# Side-chain replacements in a minibinder against an Inhella DUF4440 protein

The binder covers a surface of mixed character on a DUF4440 domain-containing protein from Inhella. Strands and neighbouring helices form a largely hydrophobic hollow, bordered by loops that carry arginines, an aspartate and exposed backbone. All structures and outcomes described here are model predictions, and none comes from an experiment.

Target sequence: MITTLLALEDRLAQGQDFDRLLHPEFFEFGRSGRRWTRTEVLAELSGHGDQPSRTAVSAYQLAPDCWHLSWRSEGTRAAWRSSIWVQTAAGWQMRFHQATPIP

Starting binder, 81 residues: SEYFDALSARDRRAVERLVEAIVSGASDEEAVLRRAVRVSGGSSLFIDAFFEVVSLRLRGDPDRIAEVDDAFDRIVPPFTN

In silico complex, binder last:
């Protein structure tokens, strides 16, 4: 499951499949403290590319259809990241993401 | 400069021009940051190098560095950032 969900994380980072992979009620908290709604994310998708290196990857099954992913994204803008993935009739969808800056 | 030195000569020049536009304050900051995203072609190395150089040029002014960082986060959602 970890490999499958990380591959979906990579697709989102590459700017692919947003309509399918973002849950209708998706939201996220940005590194600056900004709350992003699904609509705001879709309107502002101008960055596409590779994923920064991931370290300290963990995954927890919170329910049969719910996984919590956590990792450290490396680079000059390193952050602890958390994603909640839920399985729906449309497949696995990201319900929530948060990035916390590492000083 | 771990990230900047890893760039091609062309990309190093591009990073330098973009950072100068940020540091000088003469240009619309959001427009410069959107250009940095486009010029990067999606390369995380390019963006890492860009912020590495911003931090070096603005060292001693942590509020300005934080403002540039926050401005970038306003235009790029976290899961693609």
């Amino acid at each position: 499951m970890i490999t499958t969900l990380l591959a979906l994380e990579d697709r989102l980072a590459q700017g692919q499949d947003f309509d399918r992979l973002l849950h209708p009620e998706f939201f996220e908290f940005g590194r600056s403290g900004r709350r992003w709604t699904r609509t705001e994310v879709l309107a502002e998708l101008s960055g596409h590319g590779d994923q920064p290196s991931r370290t300290a990857v963990s995954a927890y099954q919170l329910a049969p259809d719910c996984w919590h992913l956590s990792w450290r994204s490396e680079g000059t803008r390193a952050a602890w990241r958390s994603s909640i993935w839920v399985q729906t009739a449309a497949g696995w969808q990201m319900r929530f993401h948060q990035a916390t800056p590492i000083p | 400069s771990e990230y900047f030195d890893a760039l091609s000569a062309r990309d190093r020049r591009a990073v330098e021009r973009l950072v100068e536009a940020i540091v000088s304050g003469a240009s619309d900051e959001e427009a410069v940051l959107r250009r940095a995203v486009r010029v990067s072609g999606g390369s995380s190395l390019f963006i890492d190098a860009f912020f590495e150089v911003v931090s070096l040029r603005l060292r001693g002014d942590p509020d300005r560095i934080a403002e540039v960082d926050d401005a970038f986060d306003r235009i790029v959602p976290p899961f693609t950032n």

In the starting design, the binder's C-terminal tail lays Pro77, Pro78 and Phe79 in the hollow. Its fourth helix meets target Asp50 and Thr76, while its fifth presents Asp69 and Asp73 to target Arg31 and Arg77. Each step is made on the running best and compared with it. Residues belong to the binder unless marked as the target's.

## Step 1: p.Arg34Gln + p.Pro78Lys

The pair ranks worse than the starting design. Gln34, in the third helix, loses the arginine's salt bridge to target Glu44. In the tail, Lys78 reaches target Glu9 but gives up the proline's packing on target Gly30 and Trp36, and Phe79 loses contact with target Glu28 and His97. The new charge pair apparently cannot repay these losses.

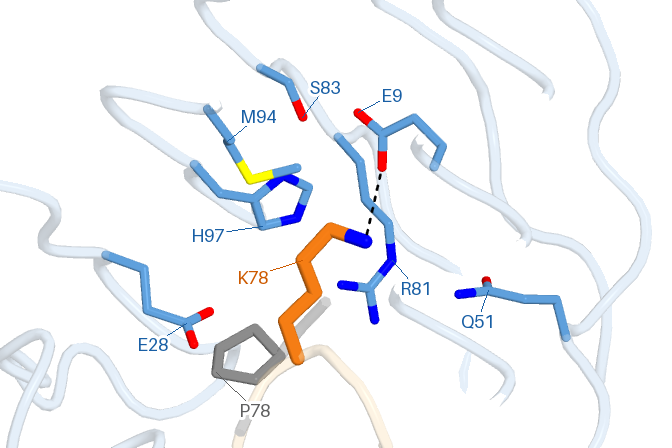
Close-up of p.Pro78Lys near target Glu9, Glu28 and His97, with the old side chain gray, the new one orange and target residues blue. These views use one predicted model apiece and draw its polar contacts as dashes; the description keeps to bonds found in a majority of the models.

## Step 2: p.Ser44Trp + p.Thr80Gln

These replacements rank better and become the running best. Ser44, in the fourth helix, bonded only to target Asp50. Tryptophan retains the backbone bond, packs against target Ala13, Asp50, Gln51 and Pro52, and hydrogen-bonds to the Ala13 backbone. In the tail, where threonine made only glancing contact, Gln80 rests on target Leu45 and bonds to target Ser46. Both longer side chains plausibly fill unused surface, and their shares cannot be separated.

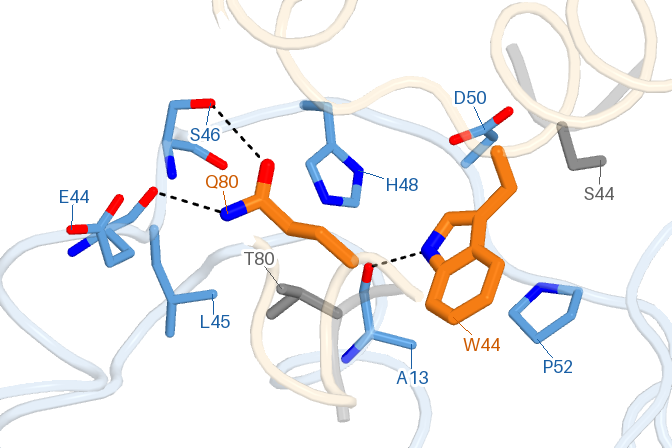
The p.Ser44Trp + p.Thr80Gln replacements with target Ala13, Leu45, Ser46, Asp50 and Pro52.

## Step 3: p.Asp69Ser + p.Arg74Glu

The ranking is essentially unchanged, and neither fifth-helix replacement is kept. Ser69 trades a salt bridge with target Arg77 for a hydrogen bond. Glu74 preserves the backbone bond to target Arg34 and adds a bond to target Ser32. Neither original charge seems essential, although opposing effects could cancel.

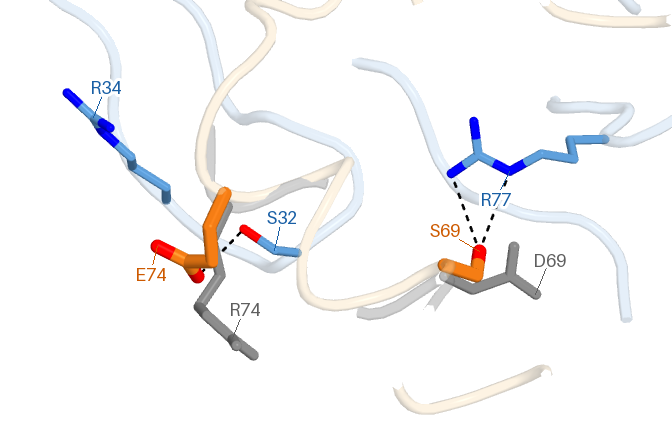
The p.Asp69Ser + p.Arg74Glu replacements with target Ser32, Arg34 and Arg77.

## Step 4: p.Asp73Tyr + p.Pro77Glu

This variant ranks far worse, and the model cannot place it reliably. Tyrosine removes the charge that paired Asp73 with target Arg31 and Arg77. Glutamate puts a charge where Pro77 lay against target Trp36, Glu44 and Leu45, a mostly nonpolar patch that already holds an acid. Either could be responsible.

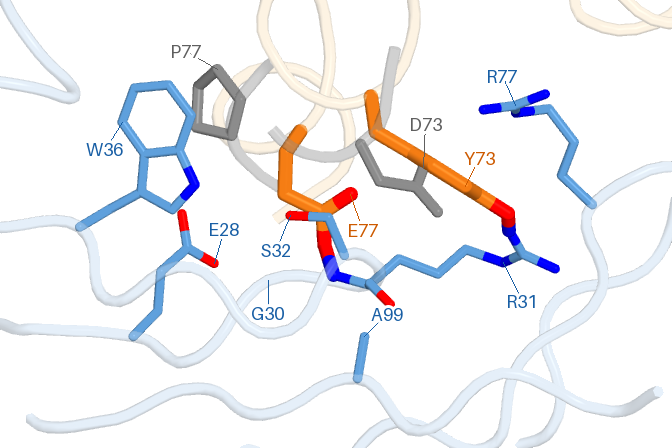
The p.Asp73Tyr + p.Pro77Glu replacements with target Arg31, Ser32, Trp36 and Arg77.

## Step 5: p.Gly42Asn + p.Asp73Ile

Together these are expected to hurt greatly. Asn42, in the loop before the fourth helix, adds a hydrogen bond to target Ser46. Ile73 still touches target Arg31 and Ser32 but cannot form salt bridges. Target Arg77 also loses its bonds to Asp69 and Asn81 and pairs with Asp48 instead, suggesting that Asp73 organizes this polar network.

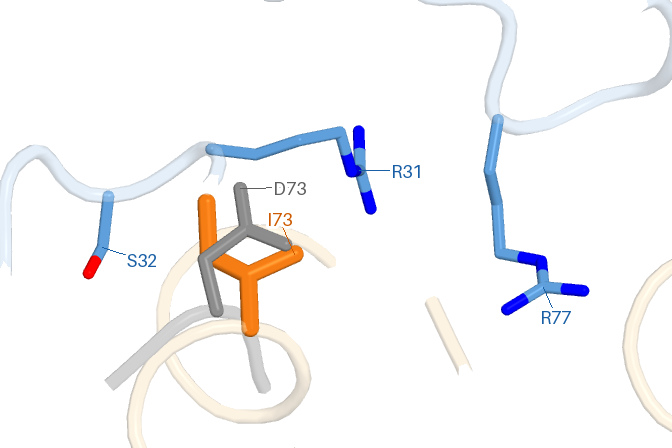
The p.Asp73Ile replacement beside target Arg31, Ser32 and Arg77.

## Step 6: p.Tyr3Gln + p.Asp73Glu

The result ranks far worse. Gln3, in the first helix, loses the tyrosine's packing on target Gly75. Glu73 keeps the salt bridges and adds bonds to the backbone of target Arg31 and Ser32, yet Trp44 loses its bond to target Ala13. The longer acid may shift the binder, or the missing ring may matter; retaining the charge does not protect this pair.

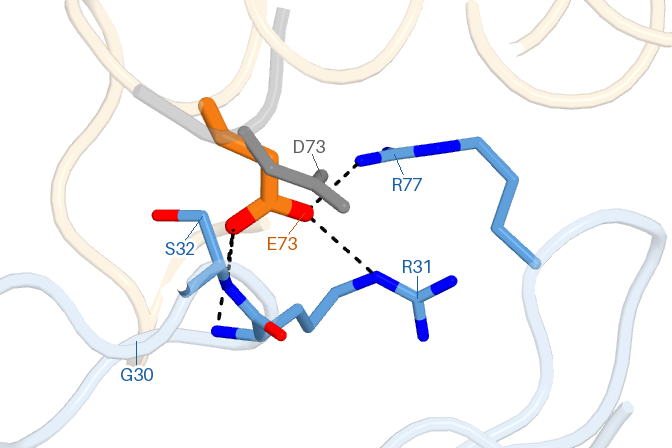
The p.Asp73Glu replacement with target Gly30, Arg31, Ser32 and Arg77.

## Step 7: p.Leu45Phe + p.Pro78Lys

This combination also ranks far worse. Phe45, in the fourth helix, makes the same backbone bond to target Asp50 as leucine. Lys78 loses the proline's contacts with target Gly30, Trp36, Arg81 and Ala99, this time without reaching target Glu9. Read alongside step 1, this suggests that a long cation fits poorly against these strands.

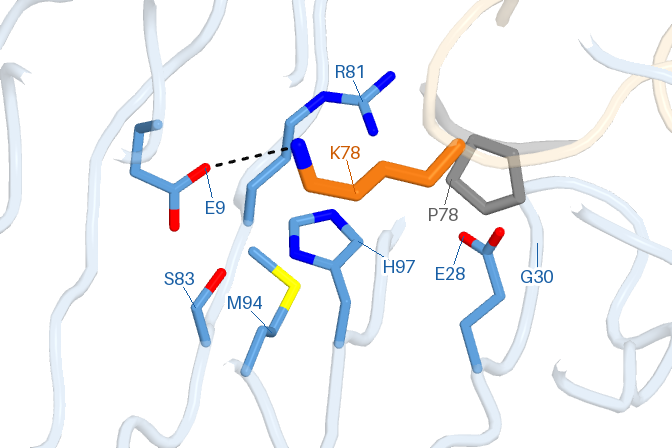
The p.Pro78Lys replacement with target Glu9, Glu28, Gly30 and His97.

## Step 8: p.Trp44Asp + p.Val76Thr

A large drop in ranking follows. Asp44 gives up the indole's contacts with target Ala13, Gln51 and Pro52 and sets a negative charge beside target Asp50. Thr76, like valine, only grazes target Trp36. Lost packing and repulsion at position 44 are therefore the likelier causes.

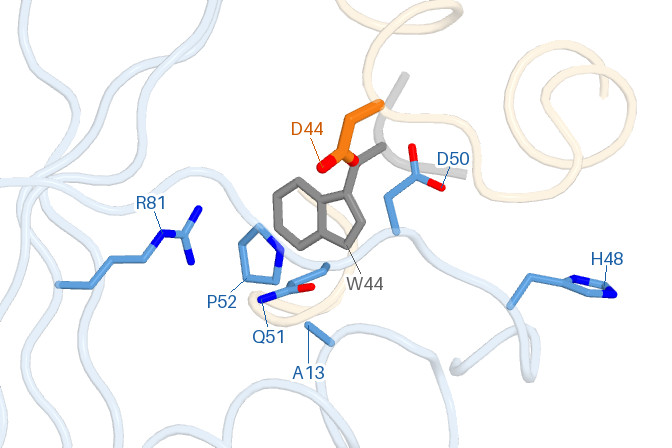
The p.Trp44Asp replacement with target Ala13, Asp50, Gln51 and Pro52.

## Step 9: p.Phe72Glu + p.Phe79Met

The design ranks far worse, with no dependable binding geometry. Phe72, in the fifth helix, had lain against target Arg77, while Phe79 sat in the hollow among target Leu12, Phe18, Leu22, Val41 and Met94. Methionine remains hydrophobic, so glutamate is the more drastic chemical change, but the loss cannot be assigned to either.

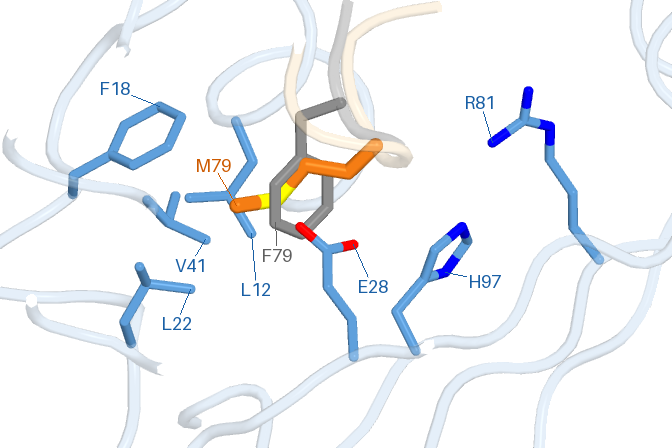
The p.Phe79Met replacement among target Leu12, Phe18, Leu22 and Val41.

## Step 10: p.Asp48Gln + p.Phe51Tyr

These fourth-helix replacements are expected to hurt severely. Asp48 had packed on target Gly75 and Thr76 and hydrogen-bonded to the latter, whereas Gln48 engages target Arg77 instead. Tyr51 keeps the ring contact with that arginine and also touches target Thr76. The short aspartate may hold this loop in a way that glutamine cannot.

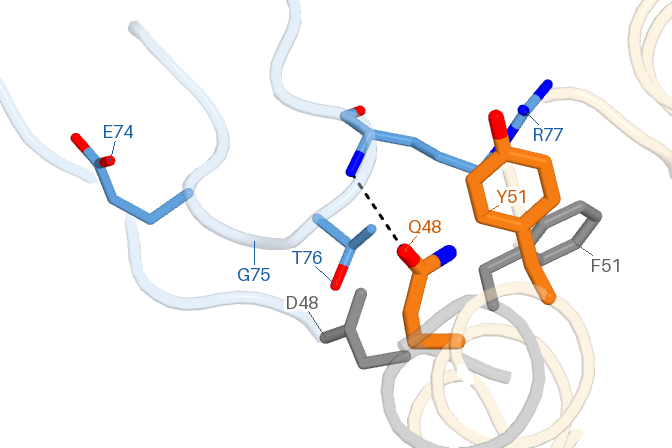
The p.Asp48Gln + p.Phe51Tyr replacements along target Gly75, Thr76 and Arg77.

## Step 11: p.Phe72Pro + p.Asp73Glu

The pair ranks far worse and leaves the binder's position uncertain. Proline removes the ring that met target Arg77 and, lacking a backbone NH, probably distorts the fifth helix. Next to it, glutamate lengthens the acid facing target Arg31 and Arg77.

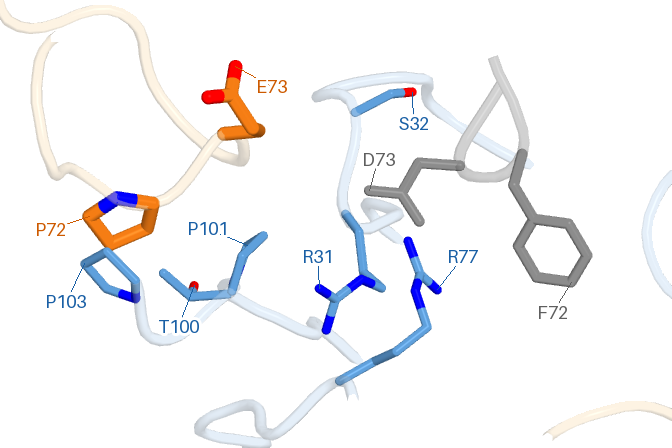
The p.Phe72Pro + p.Asp73Glu variant laid onto the earlier design's pose, near target Arg31, Ser32 and Arg77.

## Step 12: p.Phe72Ala + p.Gln80His

Here the design ranks worse. Ala72 hardly reaches target Arg77, and His80 stays on target Leu45 but loses the bond to target Ser46. The salt bridge from binder Arg34 to target Glu44 also disappears. With no contact gained in return, the interface is presumably looser.

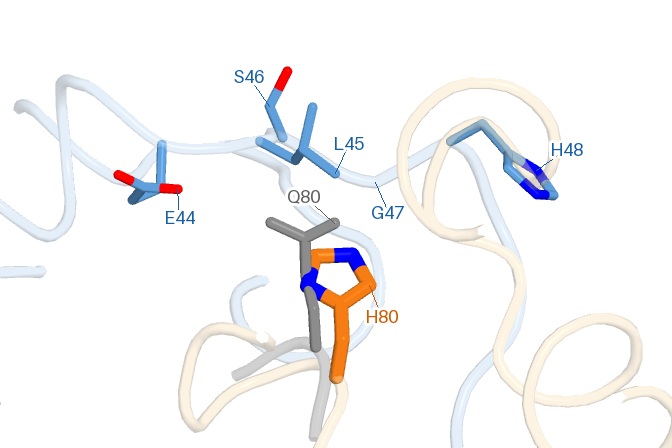
The p.Gln80His replacement near target Leu45 and Ser46.

## Step 13: p.Leu45Asn + p.Ile75Val

The variant ranks worse, although Asn45 adds a side-chain hydrogen bond to target Asp50. Val75, in the fifth helix, stays as marginal to target Trp36 and Glu44 as isoleucine was. The contacts do not explain the decline.

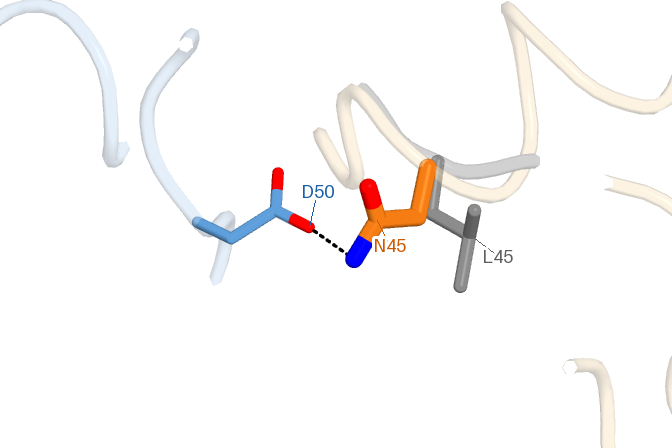
The p.Leu45Asn replacement beside target Asp50.

## Step 14: p.Gly41Ile + p.Leu45Ala

The ranking holds about level, so the running best stands. Loop residue 41, previously at the fringe of the interface, gains a backbone bond to target Ser46, while binder Arg34 loses its salt bridge. Ala45 preserves the backbone bond to target Asp50, suggesting that leucine's bulk is dispensable.

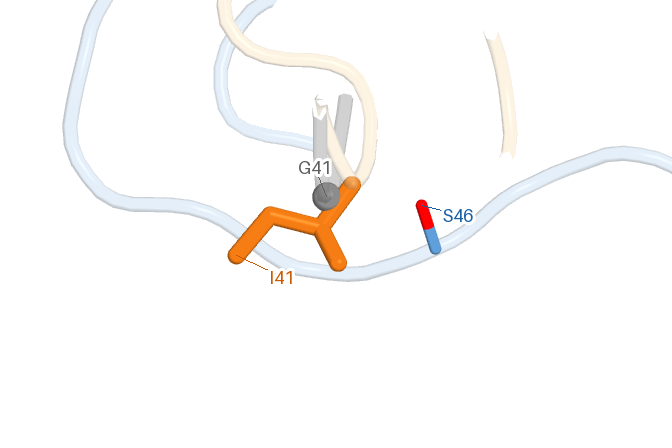
The p.Gly41Ile replacement beside target Ser46.

## Step 15: p.Asp69Trp + p.Asp73Glu

This design ranks far worse, and no trustworthy complex emerges. A bulky indole replaces an acidic partner of target Arg77, while the other acid on this helix grows longer. Since serine was tolerated at position 69, crowding or altered geometry at position 73 seems likelier than the lost charge alone.

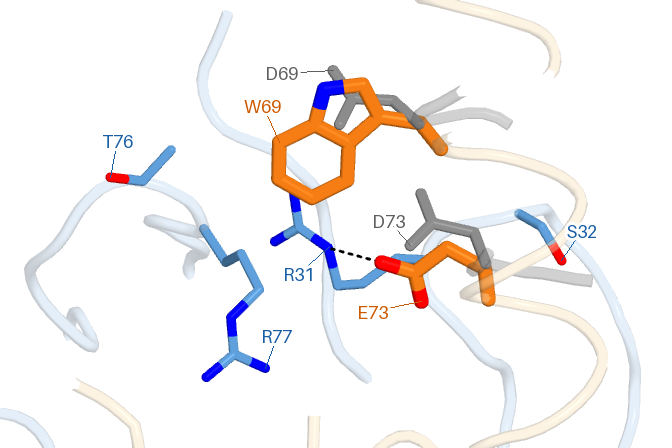
The p.Asp69Trp + p.Asp73Glu replacements with target Arg31, Ser32 and Arg77.

## Step 16: p.Leu45Asn + p.Ile75Arg

The two are expected to hurt. Asn45 again adds a bond to target Asp50, and Arg75 forms no salt bridge with nearby target Glu44. The contacts offer no explanation. Asparagine's weak helix preference might contribute here and in step 13, but position 75 changes both times.

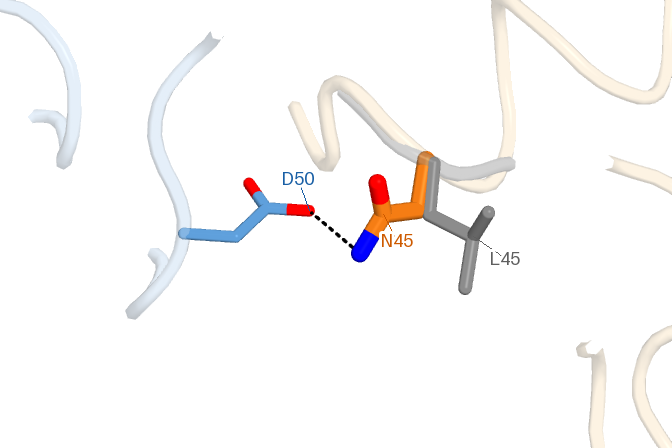
The p.Leu45Asn replacement with target Asp50.

## Step 17: p.Pro78Ser + p.Phe79Ile

This pair ranks better and is carried forward as the running best. Ser78 sheds much of the proline's packing but keeps its contacts with target Gly30 and Arg81, and bonds to target Glu28 through both side chain and backbone. Unlike proline, serine has a backbone NH to donate; lysine had one too, so small size and the hydroxyl may be what matter.

Ile79 touches less of the hollow than phenylalanine, retaining target Leu12, Leu45 and Met94, and adds a backbone bond to target Glu28. Gln80 now bonds to the backbone of target Leu12 and Ala13. The tail appears to exchange broad packing for better hydrogen bonding, though neither replacement can be credited alone.

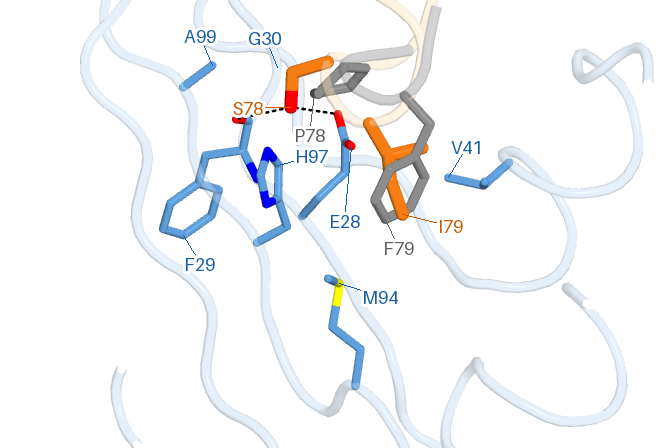
The p.Pro78Ser + p.Phe79Ile replacements with target Glu28, Gly30 and Met94.

## Step 18: p.Val37Tyr + p.Phe51Tyr

Against the new running best, this variant ranks worse. Tyr37, in the third helix, reaches target Ser46 and the backbone of target Glu44, where valine had no lasting contact. Tyr51 lies on target Arg77 as phenylalanine did. These contacts do not account for the loss, though Tyr51 also featured in the decline at step 10.

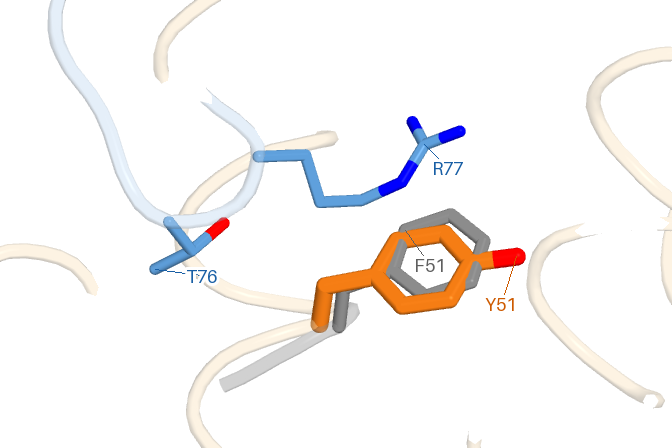
The p.Phe51Tyr replacement beside target Thr76 and Arg77.

## Step 19: p.Asp69Leu + p.Asp73Gln

The design ranks far worse and cannot be positioned with confidence. Both acids become neutral, which removes the fifth helix's salt bridges to target Arg31 and Arg77 and probably leaves those charges poorly compensated.

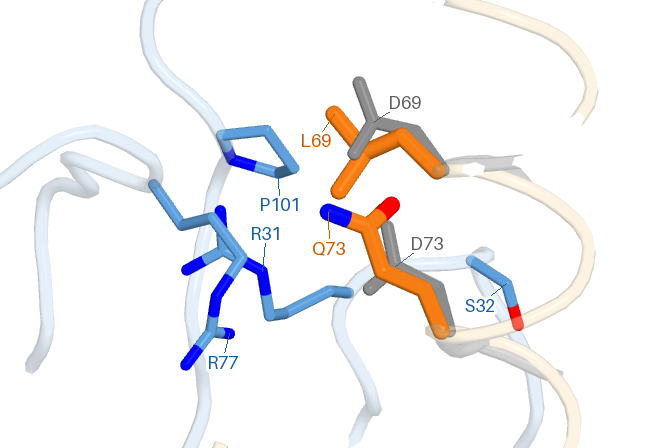
The p.Asp69Leu + p.Asp73Gln replacements with target Arg31, Ser32 and Arg77.

## The resulting design

The best design overall comes from step 17 and carries p.Ser44Trp + p.Pro78Ser + p.Phe79Ile + p.Thr80Gln. It ranks far better than the start, and its interface is predicted with confidence.

Final sequence: SEYFDALSARDRRAVERLVEAIVSGASDEEAVLRRAVRVSGGSWLFIDAFFEVVSLRLRGDPDRIAEVDDAFDRIVPSIQN

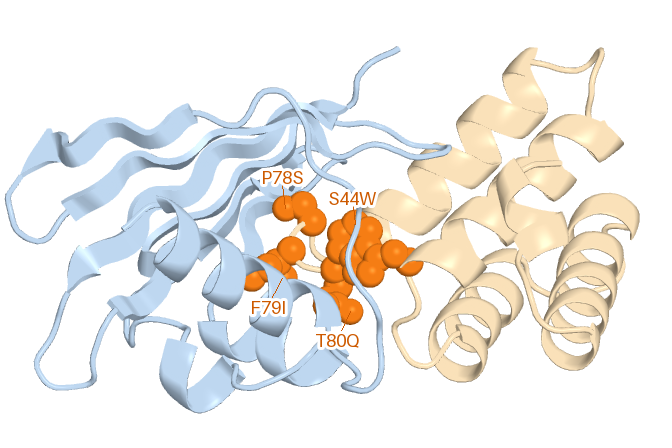
The whole final complex, with the target pale blue, the binder pale orange and side chains that differ from the start as orange spheres.

## What the target asks of a binder

Because every step pairs replacements, preferences at single positions remain inferences. The predictions favor a large aromatic at binder position 44, spanning target Ala13 and the loop around target Asp50, and a short aspartate at 48 against target Thr76. They favor Asp73 between target Arg31 and Arg77: every variant that changes it ranks far worse, even with glutamate. In the tail, they favor proline at 77, a small hydrogen-bonding residue at 78 beside target Glu28, a hydrophobe such as isoleucine at 79, and glutamine at 80. Tyr3, Phe51 and Phe72 appear worth keeping, while positions 41, 69 and 74 each tolerate at least one alternative.

The predictions disfavor an acid at 44, lysine at 78, asparagine at 45 and proline within the fifth helix. Added contacts at the rim bring no reliable gain, and the best-ranked designs keep the acidic anchors intact while refining the fit of the fourth helix and the tail.